# A nanobody against a Streptomyces anti-sigma B factor antagonist

The target is an anti-sigma B factor antagonist from an unclassified Streptomyces, possibly one domain of the full protein.

Target sequence: MTATPHPHQHQHSPSDERHAAVVTRTDDGDTVTIVVGGRLEWDDAALTVQLSDVDRVTIVDLRELTWADSALLNALLHAQRQLRRTDGHLILRGPLQPVVRRLFDLTGTASYFTFAEAGEDD

Starting nanobody: QVQLVESGGGLVQAGGSLRLSCAASRSISNVDSMGWYRQAPGKQRELVADIINDRFLLYADSVKGRFTIARDNAKNTAYLQMNSLKPEDTAVYYCNAGRVNSPGEQLWGQGTQVTVSS

Co-folded model of the target and the binder:
Amino acid sequence: MTATPHPHQHQHSPSDERHAAVVTRTDDGDTVTIVVGGRLEWDDAALTVQLSDVDRVTIVDLRELTWADSALLNALLHAQRQLRRTDGHLILRGPLQPVVRRLFDLTGTASYFTFAEAGEDD
Amino acid sequence: QVQLVESGGGLVQAGGSLRLSCAASRSISNVDSMGWYRQAPGKQRELVADIINDRFLLYADSVKGRFTIARDNAKNTAYLQMNSLKPEDTAVYYCNAGRVNSPGEQLWGQGTQVTVSS
């Protein structure tokens, strides 16, 4: 916790079992990897914040995501289109859990993204 | 060979309006999205608006409520209506077209200058 906490920020608590999303970012110089786990609700800006300044090959790892709604799609599409400014591109890492896969199927948006599966990290 | 031609830029006073057009030289099969990016001097190019398959409309936060993107598929043309213009909207505006999931196959226009005076 910082010495000057921001009064408007929601604190992320490990004990909040209402399934707040966990979003972590790793940058290895050539590739940004963002891992999303838990439940990504429409009012959770964590993924959008982590995607806001990407400018190179970006992997969004969705394997631990257990729930999402159309706000996930909006965040991913916005990031993918923003990456065109730098010739970067977005890769979604699966396999997807069933409810998340259904979101892409029902919206017809799976073909809008490049998917990679587990085991391609090697 | 497909070319993108931008038009509609110019000088306008703050609070005014401009309409940008981006016409493709012929029908673009395999093009799912058309959109607009802008670059001000000393800044990185940024996404302004994009329309994907006539289904998804994306806007930068800085232009929401002021700019509207539309596409006329019969004319292979995208439009950006810019209202309530501000000096910070001053930039070169570039049209982009391509498949949503093919970053290496993007077409870019030459850019059109928009200048908003206070």

The target's site is largely helical. One stretch presents L77, H78, Q80, R81, Q82, R84 and R85, and another T107, T109, S111 and Y112, with H89, F113 and T114 in adjoining strands and loop. Numbering runs sequentially along each chain, not by an antibody scheme. All structures and binding effects described here are computed, and none is measured.

Every change is in the nanobody, and each mutant is compared with the running best, initially the starting design.

## 1. S33R and N96M

With S33R in CDR1 and N96M in CDR3, predicted binding is greatly reduced. S33 hydrogen-bonds to target R81 and R84, and N96 to R84; the mutant has no reliable placement. A new arginine may repel these two, and methionine lacks the amide's polarity, but the effects cannot be separated.

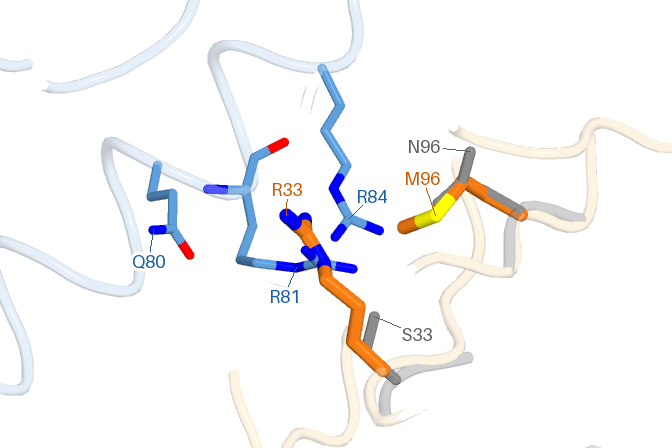
S33R and N96M laid onto the earlier pose near target Q80, R81 and R84, with old side chains gray, new ones orange and target residues blue. Only one of the repeated predictions is pictured each time, with dashes for its possible hydrogen bonds; the text follows the consensus of the predictions, so the two can differ.

## 2. S33A

S33A alone is expected to help, and becomes the running best. Alanine trades serine's hydrogen bonds for nonpolar contact with target R81. The binder's N96 switches its hydrogen bond from target R84 to R81, while P103 settles against R84. This rearrangement may outweigh the lost bonds.

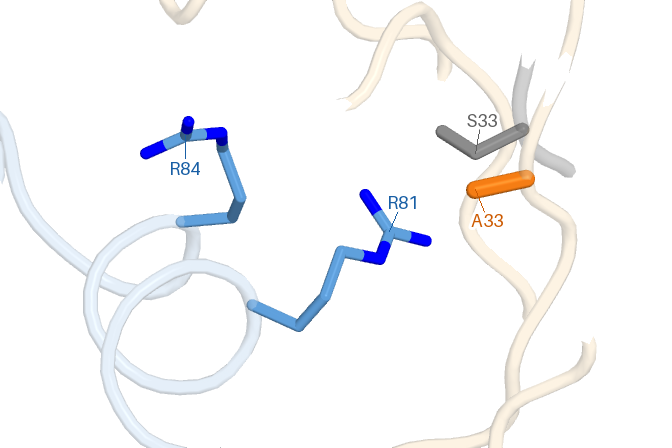
S33A beside target R81 and R84.

## 3. Y59I

Y59I, in CDR2, leaves predicted binding essentially unchanged and is not kept. Tyrosine and isoleucine both merely graze target H78, and an added contact between binder L58 and target R81 brings no evident benefit.

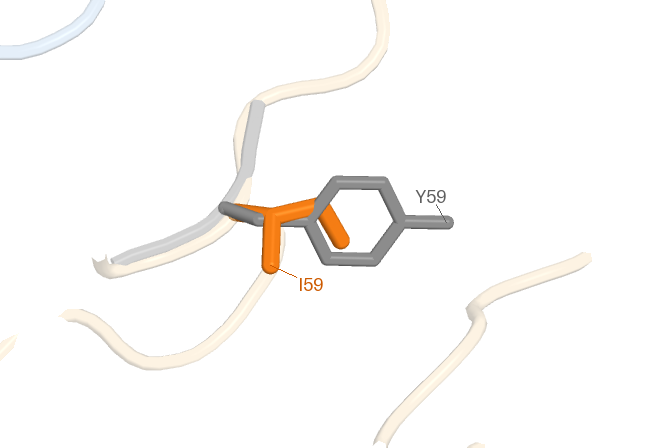
Y59I, with no target residue close enough to draw.

## 4. N101Y

The CDR3 mutant N101Y is predicted to bind about as well as the running best, which stays. Asparagine hydrogen-bonds to target T114 and the backbone of S111 and F113. Tyrosine gives up these bonds but lies against F113 and T114, and the loop gains backbone hydrogen bonds to target R84, perhaps in compensation.

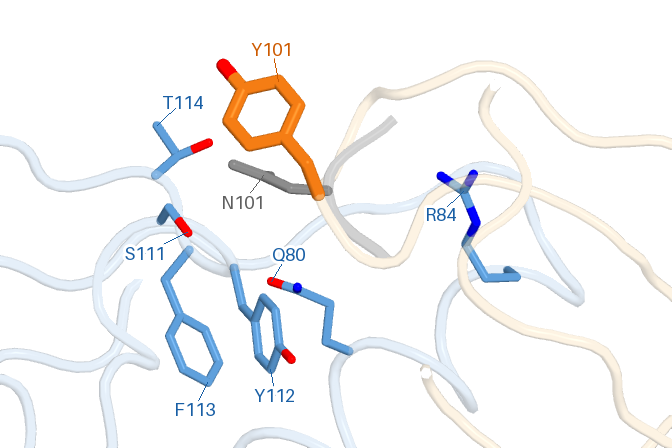
N101Y among target Q80, R84 and S111 through T114.

## 5. D50N and N96Y

Together, D50N in CDR2 and N96Y make the nanobody far less likely to bind, by the model, and no dependable complex emerges. Both original residues engage target R81, D50 by a salt bridge and N96 by a hydrogen bond. The lost charge, the added bulk or both could be responsible.

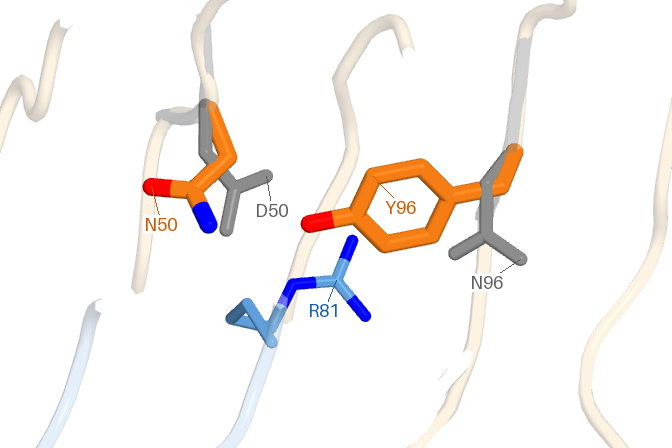
D50N and N96Y laid onto the earlier pose beside target R81.

## 6. F56S

F56S, in CDR2, is expected to hurt severely. The phenyl ring rests against target L77, T109 and Y112, whereas the serine mutant cannot be placed with confidence. A small polar side chain probably leaves this largely hydrophobic patch uncovered.

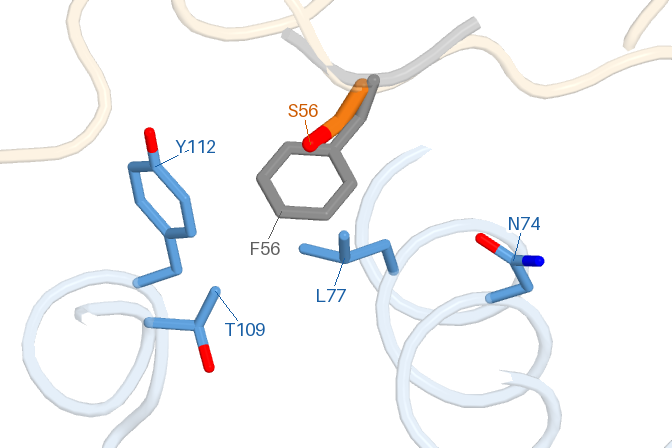
F56S laid onto the earlier pose near target N74, L77, T109 and Y112.

## 7. Y59L

Predicted binding is about the same with Y59L, and the change is set aside. Leucine, like isoleucine, only brushes target H78, suggesting that this side chain contributes little to the interface.

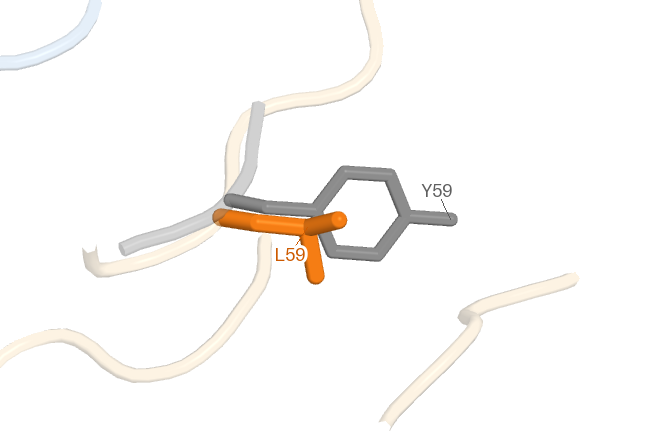
Y59L, with no target residue near enough to show.

## 8. F56H and L58S

The mutant carrying F56H and L58S is predicted to bind far more weakly. These CDR2 neighbours share target L77, with L58 also meeting H78. Making both more polar plausibly dismantles a hydrophobic contact, though the pose is uncertain and neither change can be singled out.

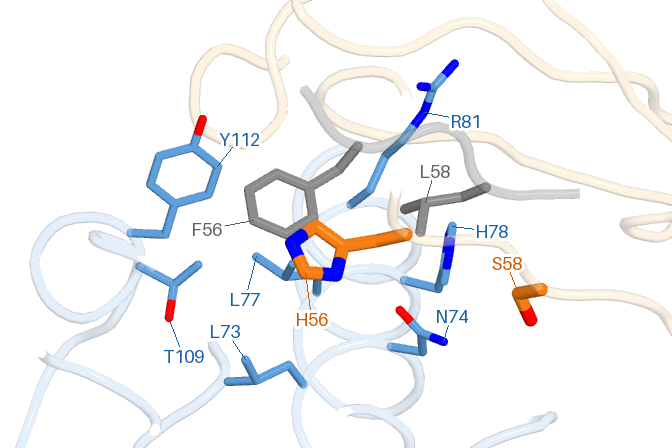
F56H and L58S near target L73, N74, L77, H78, R81, T109 and Y112.

## 9. N96S

N96S by itself sharply reduces predicted binding. Asparagine hydrogen-bonds to target R81, and with serine the model finds no convincing arrangement. A hydroxyl can also accept a hydrogen bond, but the shorter side chain may not reach.

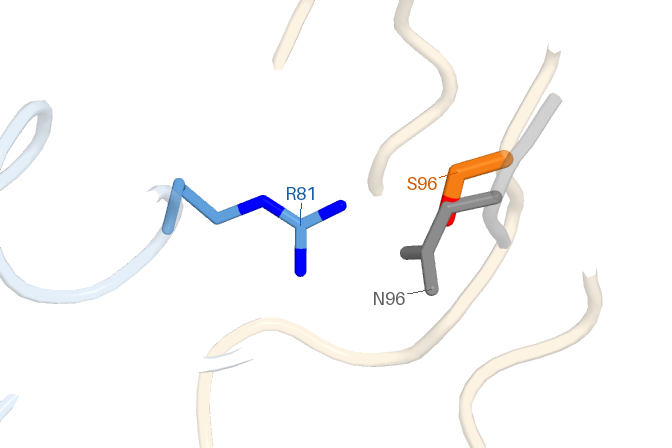
N96S beside target R81.

## 10. F56I

With F56I, the nanobody is predicted to bind much worse, and its position on the target becomes unclear. Isoleucine keeps the hydrophobic character, so spanning target L77, T109 and Y112 seems also to require phenylalanine's broad, flat shape.

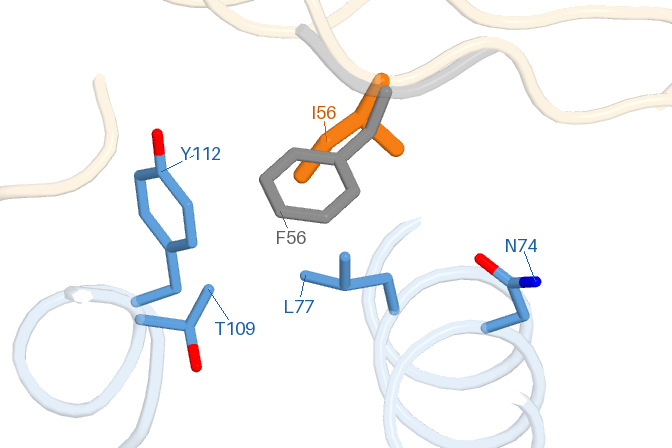
F56I laid onto the earlier pose near target N74, L77, T109 and Y112.

## 11. A33S and G35K

The CDR1 pair A33S and G35K is expected to hurt greatly, yielding no trustworthy pose. Since A33S simply restores the starting serine, G35K is the likelier cause. Glycine sits at the fringe of target R81, where lysine would add bulk and a like charge.

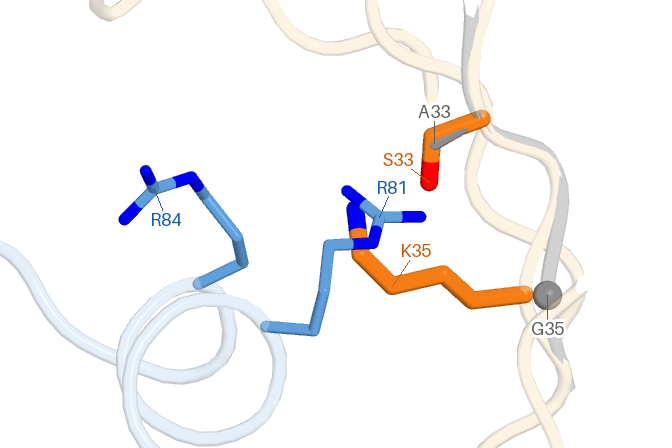
A33S and G35K laid onto the earlier pose near target R81 and R84.

## 12. D32E

Predicted binding is improved by D32E in CDR1, which joins S33A in the running best. Both acids make only glancing contact with target Y112, so direct contacts do not explain the gain. Elsewhere, binder Y37 and L58 gain contact with target R84 and R81, respectively.

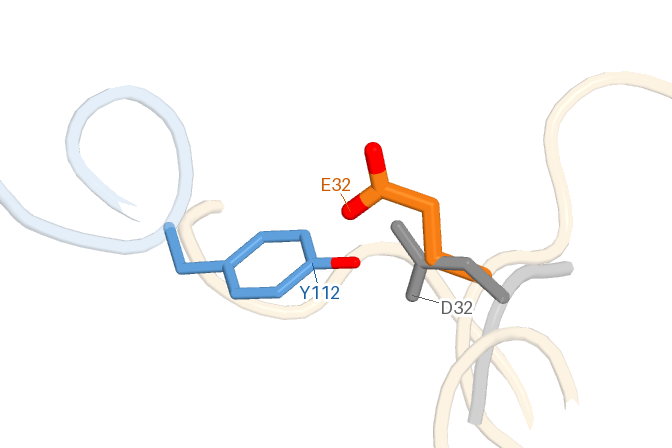
D32E near target Y112.

## 13. N101H

N101H makes binding much less likely, by the model. Histidine hydrogen-bonds to target S111 and touches Y112, but abandons F113 and T114. The binder's framework L47 also loses its backbone hydrogen bond to target Q82. Tyrosine was tolerated and kept contact with F113 and T114, so losing that pair may matter more than ring size.

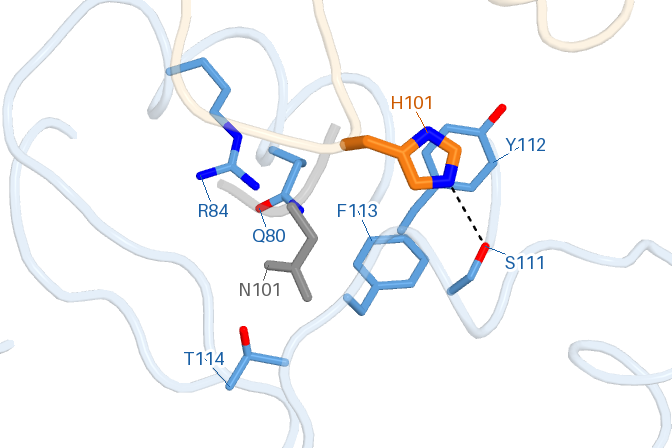
N101H among target Q80, R84 and S111 through T114.

## 14. N96Y and N101R

Combining N96Y with N101R gives a mutant predicted to bind far worse. The original asparagines hydrogen-bond to target R81 and to F113 and T114, respectively. With both replaced and no credible complex to inspect, the loss cannot be apportioned.

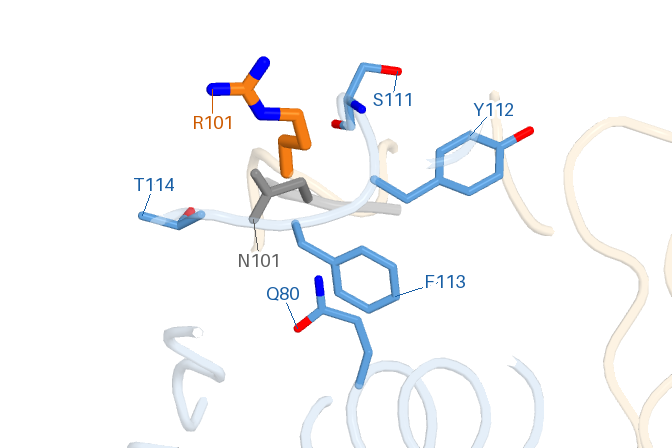
N101R laid onto the earlier pose near target Q80 and S111 through T114.

## 15. N53D and S102D

With N53D in CDR2 and S102D in CDR3, the nanobody is predicted to bind more tightly, and both enter the running best. D53 preserves the hydrogen bond to target Y112, while position 102 has no persistent contact before or after. Extra negative charge may complement the arginine-rich site, but neither change is tested alone.

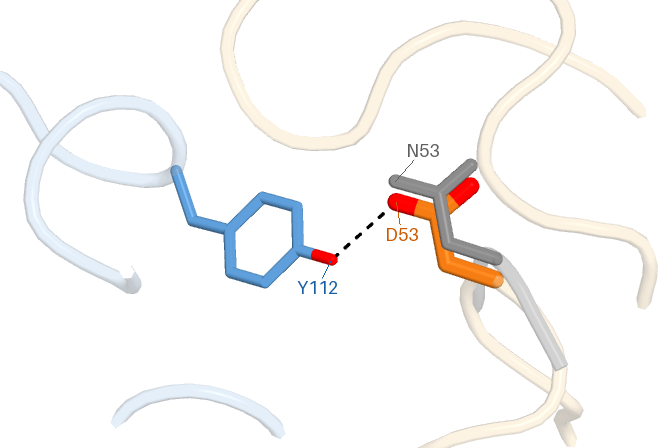
N53D beside target Y112.

## 16. I52Y

Predicted binding drops steeply with I52Y in CDR2. Isoleucine nestles among target L77, R81 and Y112, and the mutant finds no secure fit. Tyrosine is probably too large for this space.

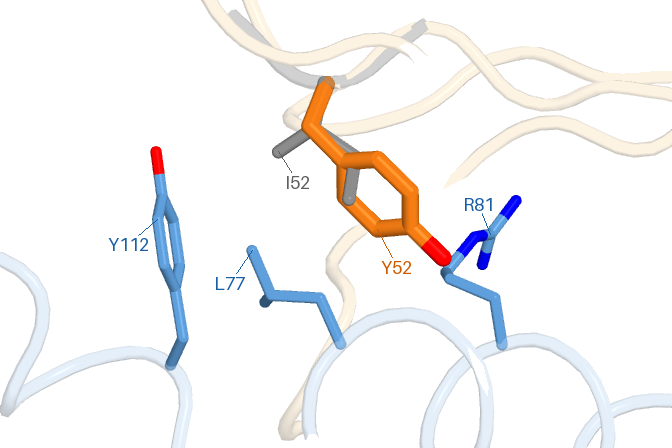
I52Y laid onto the earlier pose among target L77, R81 and Y112.

## 17. N96D

N96D is expected to hurt, and is not kept. Aspartate forms salt bridges with target R81 and R85, but the pose shifts. Framework Y37 loses its hydrogen bond to the target R81 backbone, and Q44 and R45 leave target R85. The new ion pairs apparently do not repay those losses.

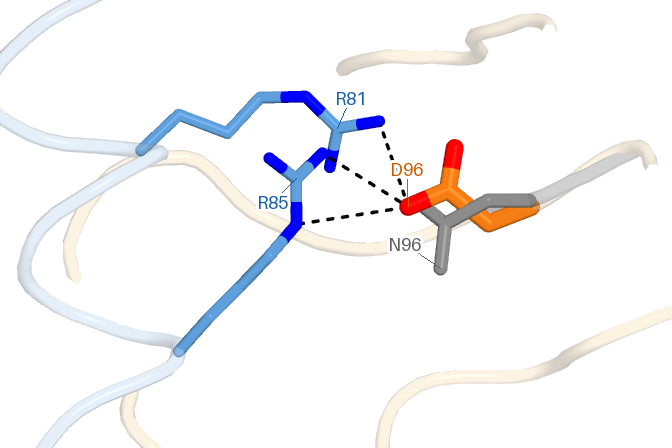
N96D near target R81 and R85, with the old binder laid onto the new pose.

## What the target asks of a binder

The best design is mutant 15, carrying D32E, S33A, N53D and S102D. It is predicted to bind far better than the starting nanobody, with a confidently modelled interface.

Final sequence: QVQLVESGGGLVQAGGSLRLSCAASRSISNVEAMGWYRQAPGKQRELVADIIDDRFLLYADSVKGRFTIARDNAKNTAYLQMNSLKPEDTAVYYCNAGRVNDPGEQLWGQGTQVTVSS

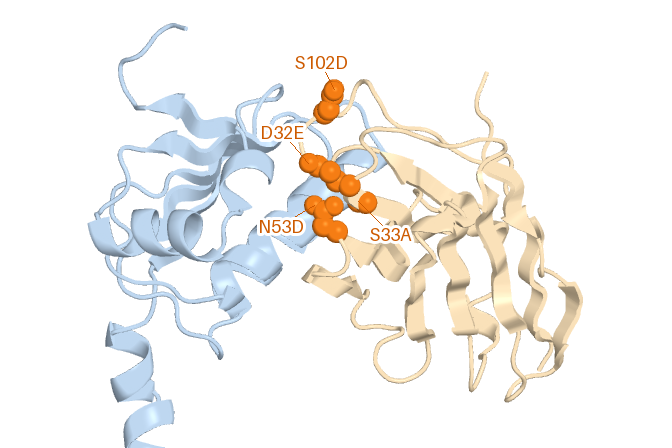
The final complex, with the target pale blue, the binder pale orange and side chains that differ from the start as orange spheres.

The predictions favor a close fit around target R81: alanine at binder position 33, glycine at 35, the D50 salt bridge and a neutral asparagine at 96. They also favor hydrophobic cover for target L77 and Y112, with a compact isoleucine at binder position 52, phenylalanine at 56 and leucine alongside at 58. Support for D50 and L58 rests on their contacts and on paired changes.

Binder position 101 appears to need a side chain that reaches target F113 and T114, as asparagine and tyrosine do. Framework Y37, Q44, R45, L47 and W108 line the target helix from H78 to R85, while position 59 tolerates substitution.

At the edges, the predictions favor glutamate at binder position 32 and the aspartate pair at 53 and 102. They disfavor bulky or positive side chains near target R81, loss of the phenyl ring at binder position 56, and new salt bridges that come at the cost of framework contacts.